Side-chain swaps in a nanobody designed against a RelE/ParE family toxin

The starting design is a 125-residue nanobody modelled against a strand and neighbouring helices of a bacterial RelE/ParE family toxin from a type II toxin-antitoxin system. All structures and outcomes here come from computation rather than measurement.

Target sequence: MSLRIVFRPQAAAEAVEVQGWYESRSAGLGDQFGGALKALVERIAAMPSAFPRVHGATQRAVLRRFPYAVYFRVAADSVVVLSIHGRQHPSHWRHRR

Starting binder sequence: EVQLVESGGGLVQPGGSLRLSCAASGFFYILDVFAWFRQAPGKEREGVSGISANTGSTYYADSVKGRFTISSDNAKNTVYLQMNSLRPEDTAVYYCARSFGILGGNIFDSDFNYWGKGTLVTVSS

Backbone model:
Amino acid sequence: MSLRIVFRPQAAAEAVEVQGWYESRSAGLGDQFGGALKALVERIAAMPSAFPRVHGATQRAVLRRFPYAVYFRVAADSVVVLSIHGRQHPSHWRHRR
Amino acid sequence: EVQLVESGGGLVQPGGSLRLSCAASGFFYILDVFAWFRQAPGKEREGVSGISANTGSTYYADSVKGRFTISSDNAKNTVYLQMNSLRPEDTAVYYCARSFGILGGNIFDSDFNYWGKGTLVTVSS
Repeated sequence: MSLRIVFRPQAAAEAVEVQGWYESRSAGLGDQFGGALKALVERIAAMPSAFPRVHGATQRAVLRRFPYAVYFRVAADSVVVLSIHGRQHPSHWRHRR
Repeated sequence: EVQLVESGGGLVQPGGSLRLSCAASGFFYILDVFAWFRQAPGKEREGVSGISANTGSTYYADSVKGRFTISSDNAKNTVYLQMNSLRPEDTAVYYCARSFGILGGNIFDSDFNYWGKGTLVTVSS
């Protein structure tokens, strides 16, 4: 039985915010971020044990081309994405200057 | 704000067809998942069909395979459920739901974060 991927609301909102931010900086860059995220979560679904635990049952997977990491937990028949964190959070870049 | 609005429900005779629409606010994301659920009186809400909006991958419950088709129209930010060969047991309130992720071999209502208010489908002679 293949594992499904489910994002919690906060993680979904984080993914949308980051994708939107990249797209606003350069056309197509949001799609590249989204594609990288998709590829990573597919790898997690295929072999979640390949990714290190960082706190309790929470595991961490790093995106290759983008400075973000996915935090997740494995449930009985799913992988639950808890958050997406990085060094440059898009909300910090909403300041006009 | 994410909002989902279903339409297209109504009364139809056995063997008939209906097309349900789910208008989504905002735009579709690369990991967007939409699903149709239904709940008949006195029964648990059950998954009917799902679609990954970006890839077009679909899921159908065994009870509706070959009769129902899920689709999306990104230009209209709308997901559809074409229901053919309707039977009395298809009578239910149909709900559109939205989540992020990847479809598995089944859909569960606890996986979905956003829900419409539902549209009633009645299949009766």

Numbering is sequential along each chain, and residues belong to the binder unless marked as the target's. In CDR3, F100 and I102 form backbone hydrogen bonds with target F7 and I5 and pack against the helices. F108 rests on target R4, D111 forms a salt bridge with that arginine, and N113 hydrogen-bonds to the backbone of target F7. In CDR1, Y29 meets target V16, I30 meets target G34, and L31 sits among target F7, L37, K38 and V41.

Mutant 1: A to P at position 53 and F to M at position 100; predicted classification: affinity-enhancing. Position 53 has no stable target contact before or after. M100 keeps the backbone bond and the packing on target F7 and A12, and meets target A15 instead of V16. Flexible methionine may suit this hydrophobic patch, but neither swap is isolated. This mutant becomes the current lead.

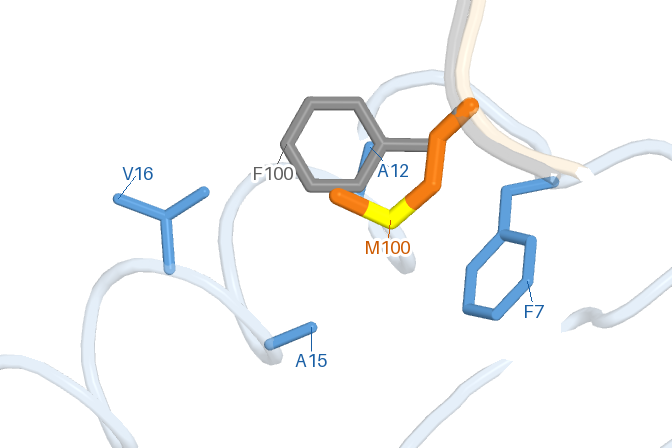
F to M at position 100, with the old side chain gray, the new one orange, and target F7, A12, A15 and V16 blue. Dashes in these pictures mark polar contacts in a single prediction; some don't hold up in repeat predictions, and the text doesn't count them.

Mutant 2: With I to F at position 102, predicted binding appears greatly diminished. Isoleucine bonds to the target strand and packs on target I5 and E42, whereas the mutant cannot be placed reliably. The ring is probably too bulky for this site. The swap is dropped.

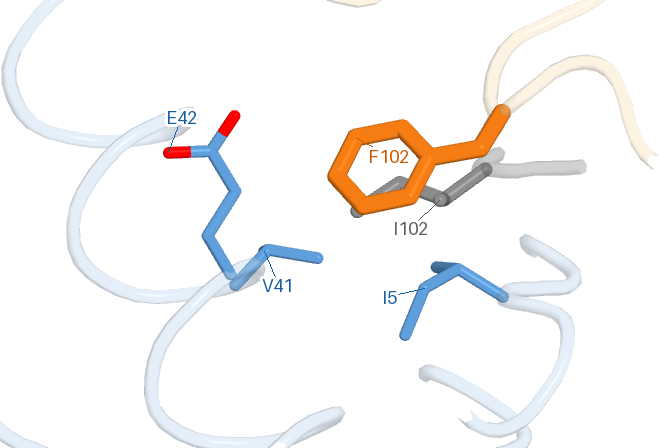
I to F at position 102, with target I5, V41 and E42.

Mutant 3: I for F at position 108 is expected to leave the binder binding about as tightly. Packing on target R4 dwindles to a glancing contact, suggesting that the aromatic ring contributes little. The current lead keeps F108.

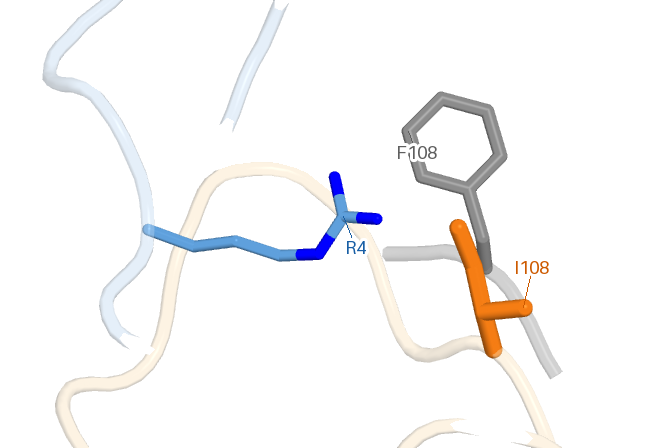
F to I at position 108, beside target R4.

Mutant 4: The computed effect of N to D at position 113 is much weaker engagement than in the current lead. There N113 packs on target P9, while aspartate only grazes target F7 and P9. An amide becomes a charged group of similar size, which this design may accommodate poorly. N113 stays.

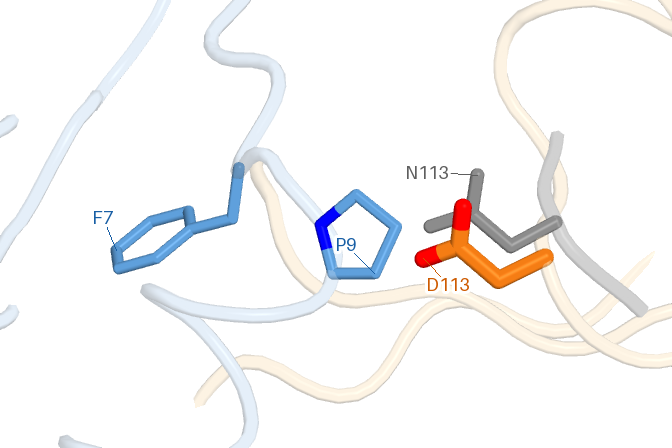
N to D at position 113, with target F7 and P9.

Mutant 5: I to T at position 30, I to D at position 102 and F to E at position 108; predicted classification: strongly affinity-reducing. The old residues pack on target G34, I5, E42 and R4, and no dependable arrangement emerges without them. An acid beside target I5 and E42 is one plausible cause. None of the swaps is kept.

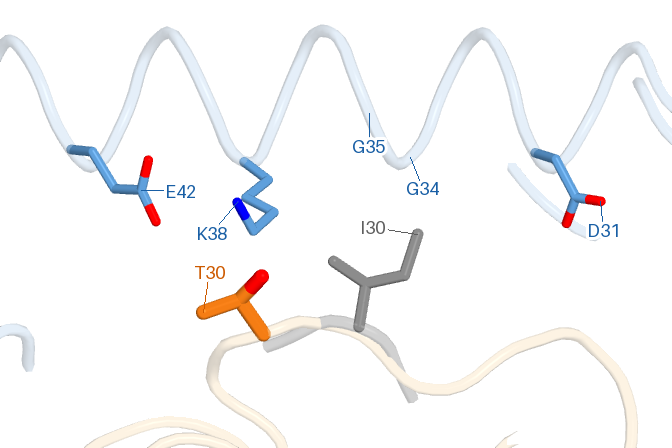
I to T at position 30, with target G34, G35 and K38.

Mutant 6: With N to S at position 54, S to T at position 57 and N to D at position 113, modelled binding appears sharply diminished. Beforehand, N54 brushes target K38, S57 has no lasting contact and N113 rests on target P9; afterwards, the binder's placement is uncertain. Mutant 4 suggests that D113 could account for the loss. All three are discarded.

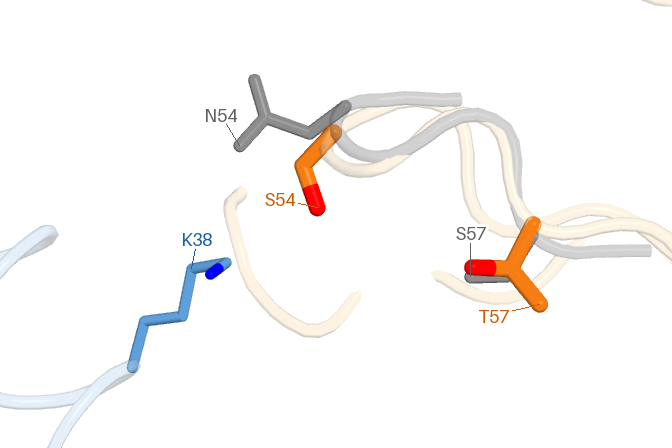
N to S at position 54 and S to T at position 57, overlaid on the earlier pose near target K38.

Mutant 7: F to T at position 28, I to P at position 30 and N to G at position 106 are predicted to tighten binding. T28 gains a light contact with target Q19, and P30 adds target Q19 and L37 to the packing on G34, although L31 loses target L37. Position 106 still skims target R4. Proline may help by stiffening CDR1 against the helices, but its share is unknown. All three enter the current lead.

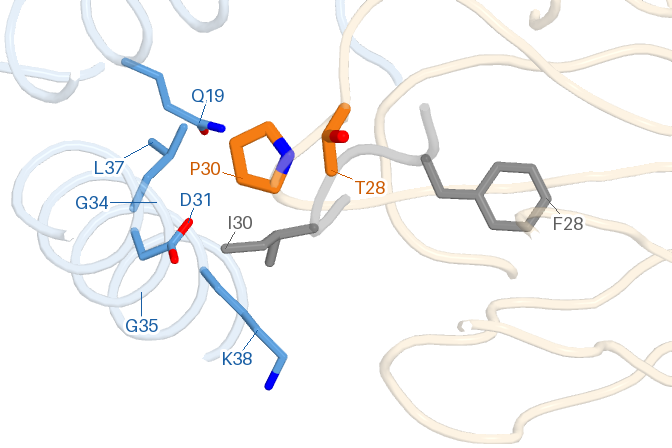
I to P at position 30 and F to T at position 28, with target Q19, G34 and L37.

Mutant 8: The computed effect of S to M at position 99 is improved engagement. Serine has no consistent contact, whereas methionine packs on target V6. The longer, nonpolar side chain probably helps by covering more of the strand. The swap is carried forward.

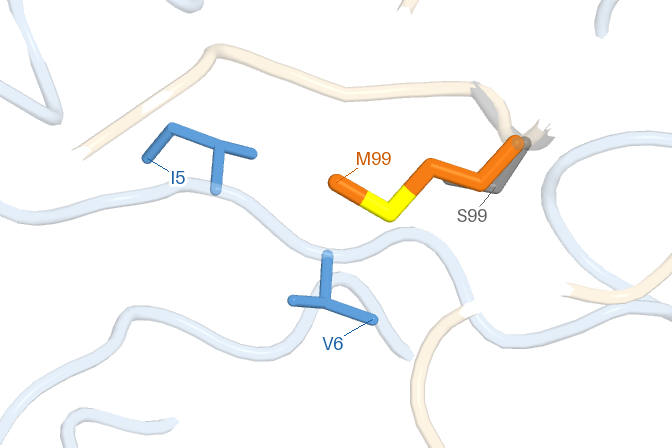
S to M at position 99, with target I5 and V6.

Mutant 9: P to L at position 30, I to K at position 102 and G to Q at position 106; predicted classification: affinity-reducing. K102 retains the strand contacts and hydrogen-bonds to target S2, but loses target V41 and E42. L30 trades target Q19 and L37 for K38, L31 regains target L37, and Q106 leaves target R4. The new polar bond may not repay the lost packing. The current lead stands.

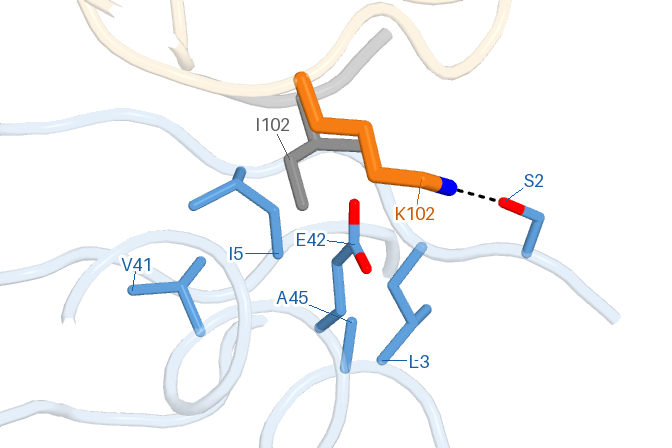
I to K at position 102, with target S2, I5, V41 and E42.

Mutant 10: With N to S at position 54, predicted binding appears essentially unaffected. Asparagine now packs on target K38, which the shorter serine scarcely reaches, so this contact seems dispensable. N54 is retained.

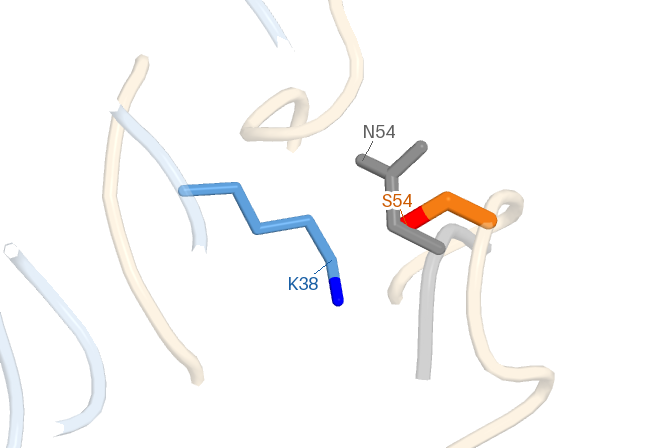
N to S at position 54, beside target K38.

Mutant 11: N to D at position 113, applied to the current lead, is expected to leave binding far weaker. Asparagine only grazes target F7 and P9, yet the mutant has no reliable bound arrangement. Such light contacts do not explain so large a loss. The swap is dropped.

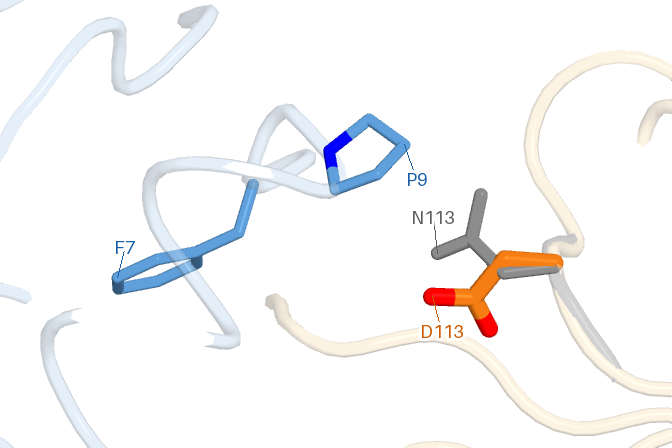
N to D at position 113, overlaid on the earlier pose near target F7 and P9.

Mutant 12: The computed effect of M to K at position 100 with G to Y at position 104 is greatly reduced engagement. M100 lies against target F7, A12 and A15, and G104 brushes target R4; the mutant cannot be positioned with confidence. Burying a charge or crowding the loop could each be responsible. Neither swap is kept.

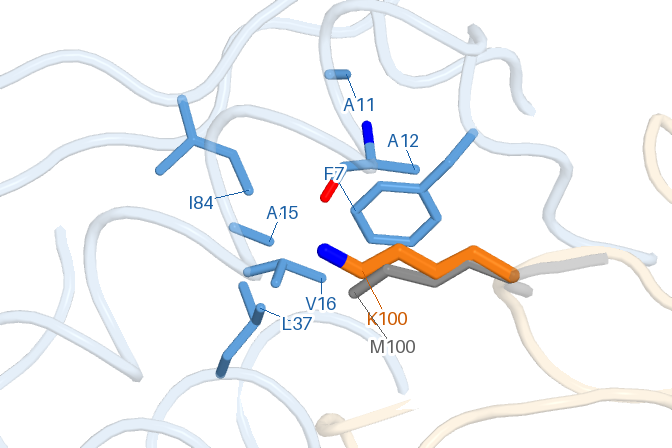
M to K at position 100, overlaid on the earlier pose with target F7, A12 and A15.

Mutant 13: G to F at position 101, F to W at position 108 and N to M at position 113; predicted classification: strongly affinity-reducing. In the current lead, G101 skims target I5 and F7, F108 rests on target R4, and N113 grazes target F7 and P9. The mutant yields no trustworthy complex, perhaps because a ring at 101 obstructs the backbone bonds on either side. The current lead is unchanged.

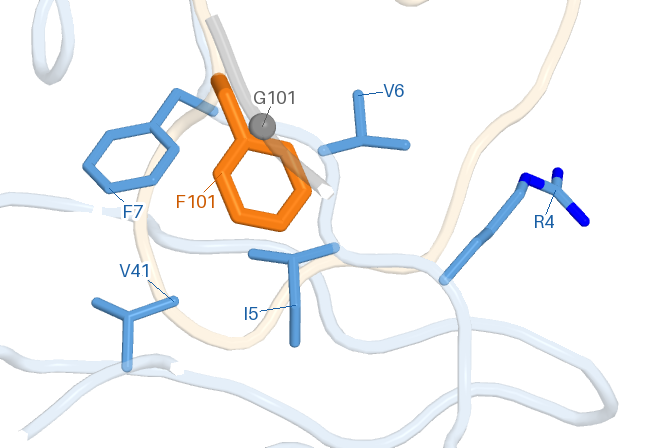
G to F at position 101, overlaid on the earlier pose with target I5, V6 and F7.

Mutant 14: With P to H at position 30, T to Q at position 55 and M to F at position 100, modelled binding appears diminished. H30 hydrogen-bonds to target D31 and shifts from target Q19 and L37 to G35 and K38, while Q55 bonds to target E42. F100 keeps methionine's partners, L31 regains target L37, and Y29 loses target V16. The added hydrogen bonds may not offset a poorer CDR1 fit. The mutant is set aside.

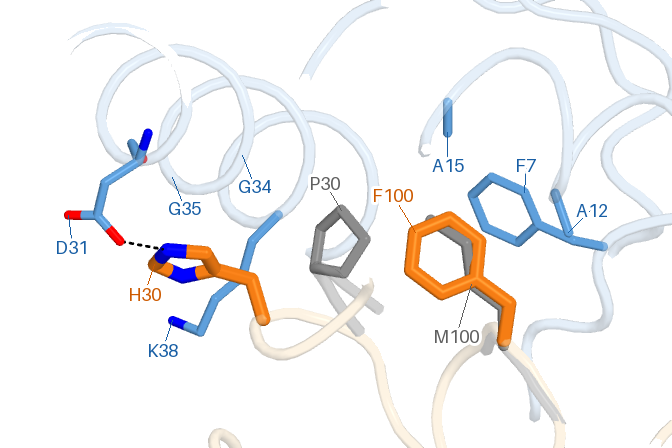
M to F at position 100 and P to H at position 30, with target F7, A12, D31 and K38.

Mutant 15: T to D at position 55 is predicted to leave binding about as tight. Threonine lightly touches target K38 and E42. Aspartate forms a salt bridge with the lysine but sits near the glutamate, so attraction and repulsion may cancel. Y29 also gains contacts with target A15 and Q19, without evident net benefit. T55 stays.

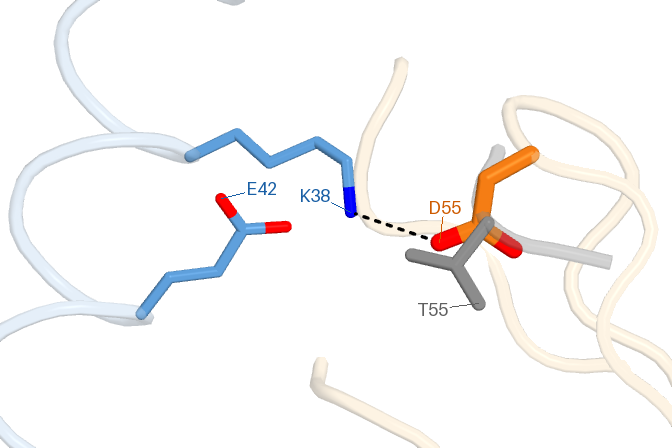
T to D at position 55, with target K38 and E42.

Mutant 16: The computed effect of Y to W at position 29, I to M at position 102 and G to E at position 104 is much poorer engagement. Y29 packs on target A12 and V16, I102 on target I5, V41 and E42, and G104 skims target R4. The mutant's placement is unresolved; losing the branched isoleucine or the flexible glycine may contribute. None is adopted.

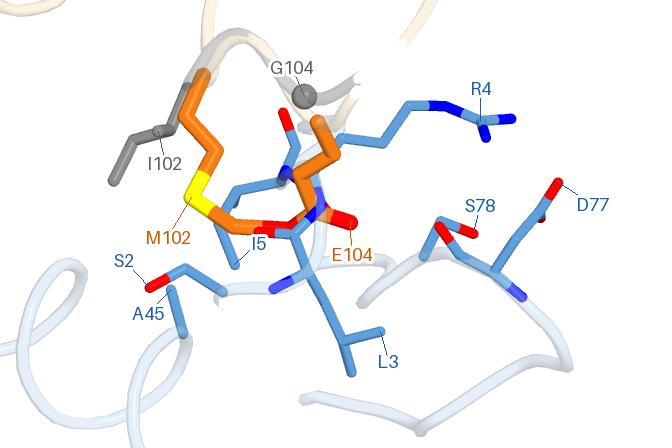
I to M at position 102 and G to E at position 104, overlaid on the earlier pose with target R4, I5 and A45.

Mutant 17: Y to S at position 29, G to S at position 105 and N to D at position 113; predicted classification: affinity-enhancing. S29 gives up target A12 and V16 and just reaches target Q19, while F27 also loses target V16. In return, T28 gains a backbone hydrogen bond to target Q19, and P30, L31 and D113 gain packing on target K38, L37 and P9, respectively. Position 105 has no stable contact either way. Removing the tyrosine may let the binder settle so that the previously unfavourable D113 fits, though no swap is isolated. All three join the current lead.

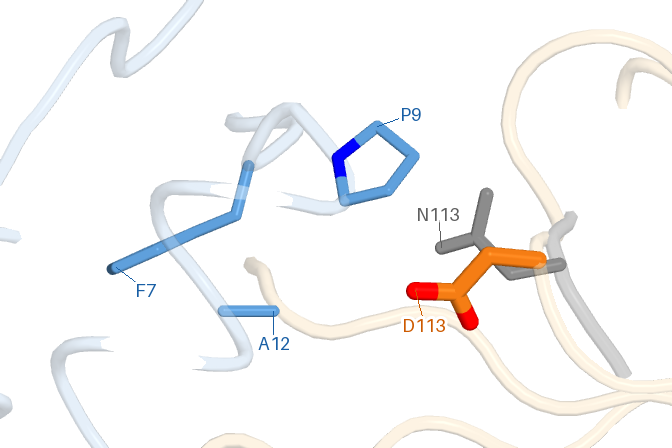
N to D at position 113, with target F7, P9 and A12.

Mutant 18: With G to L at position 101 and G to Y at position 104, predicted binding appears severely diminished. The glycines only brush target I5, F7 and R4, but their replacement leaves no credible bound model. The loop probably needs clearance or flexibility at one or both sites. Both swaps are dropped.

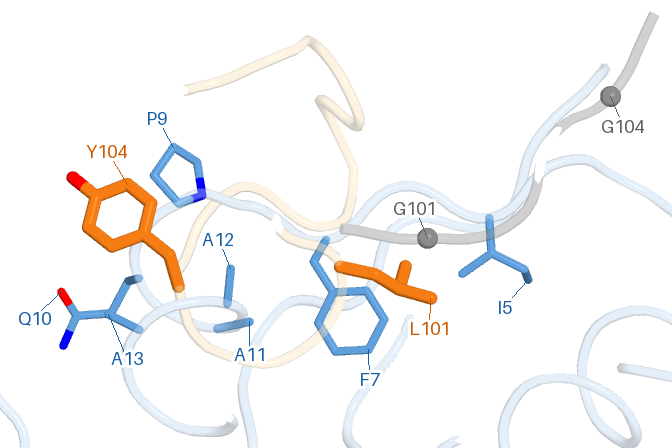
G to L at position 101 and G to Y at position 104, overlaid on the earlier pose with target I5, F7 and P9.

Mutant 17 is the best design overall, with a confidently modelled interface and predicted binding far better than that of the starting design.

Final binder sequence: EVQLVESGGGLVQPGGSLRLSCAASGFTSPLDVFAWFRQAPGKEREGVSGISPNTGSTYYADSVKGRFTISSDNAKNTVYLQMNSLRPEDTAVYYCARMMGILGSGIFDSDFDYWGKGTLVTVSS

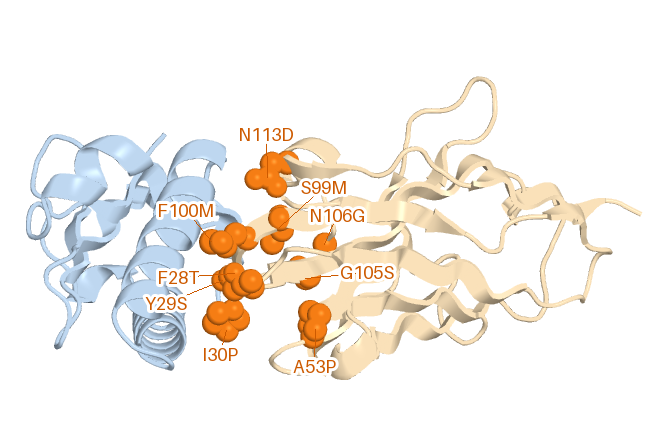
The final complex, with the target pale blue, the binder pale orange, and side chains that differ from the start as orange spheres.

The predictions favour a CDR3 whose backbone pairs with target F7 and I5 through positions 100 and 102, supported by nonpolar side chains: methionine at 99 to reach target V6, methionine at 100 against target F7, A12 and A15, and isoleucine at 102 against target I5, V41 and E42. An acid at 111 pairs with target R4, although it is never varied. On the helices, they favour a compact CDR1, with T28, S29 and P30 beside the hydrophobic L31. Positions 54, 55 and 108 each tolerate the single swap tried, and aspartate at 113 is favoured only alongside S29 and S105.

The predictions disfavour phenylalanine at 102 and, on the evidence of combined swaps only, charges at 100 or 102 and large residues in place of G101 or G104. Extra hydrogen bonds or salt bridges do not by themselves ensure a predicted gain.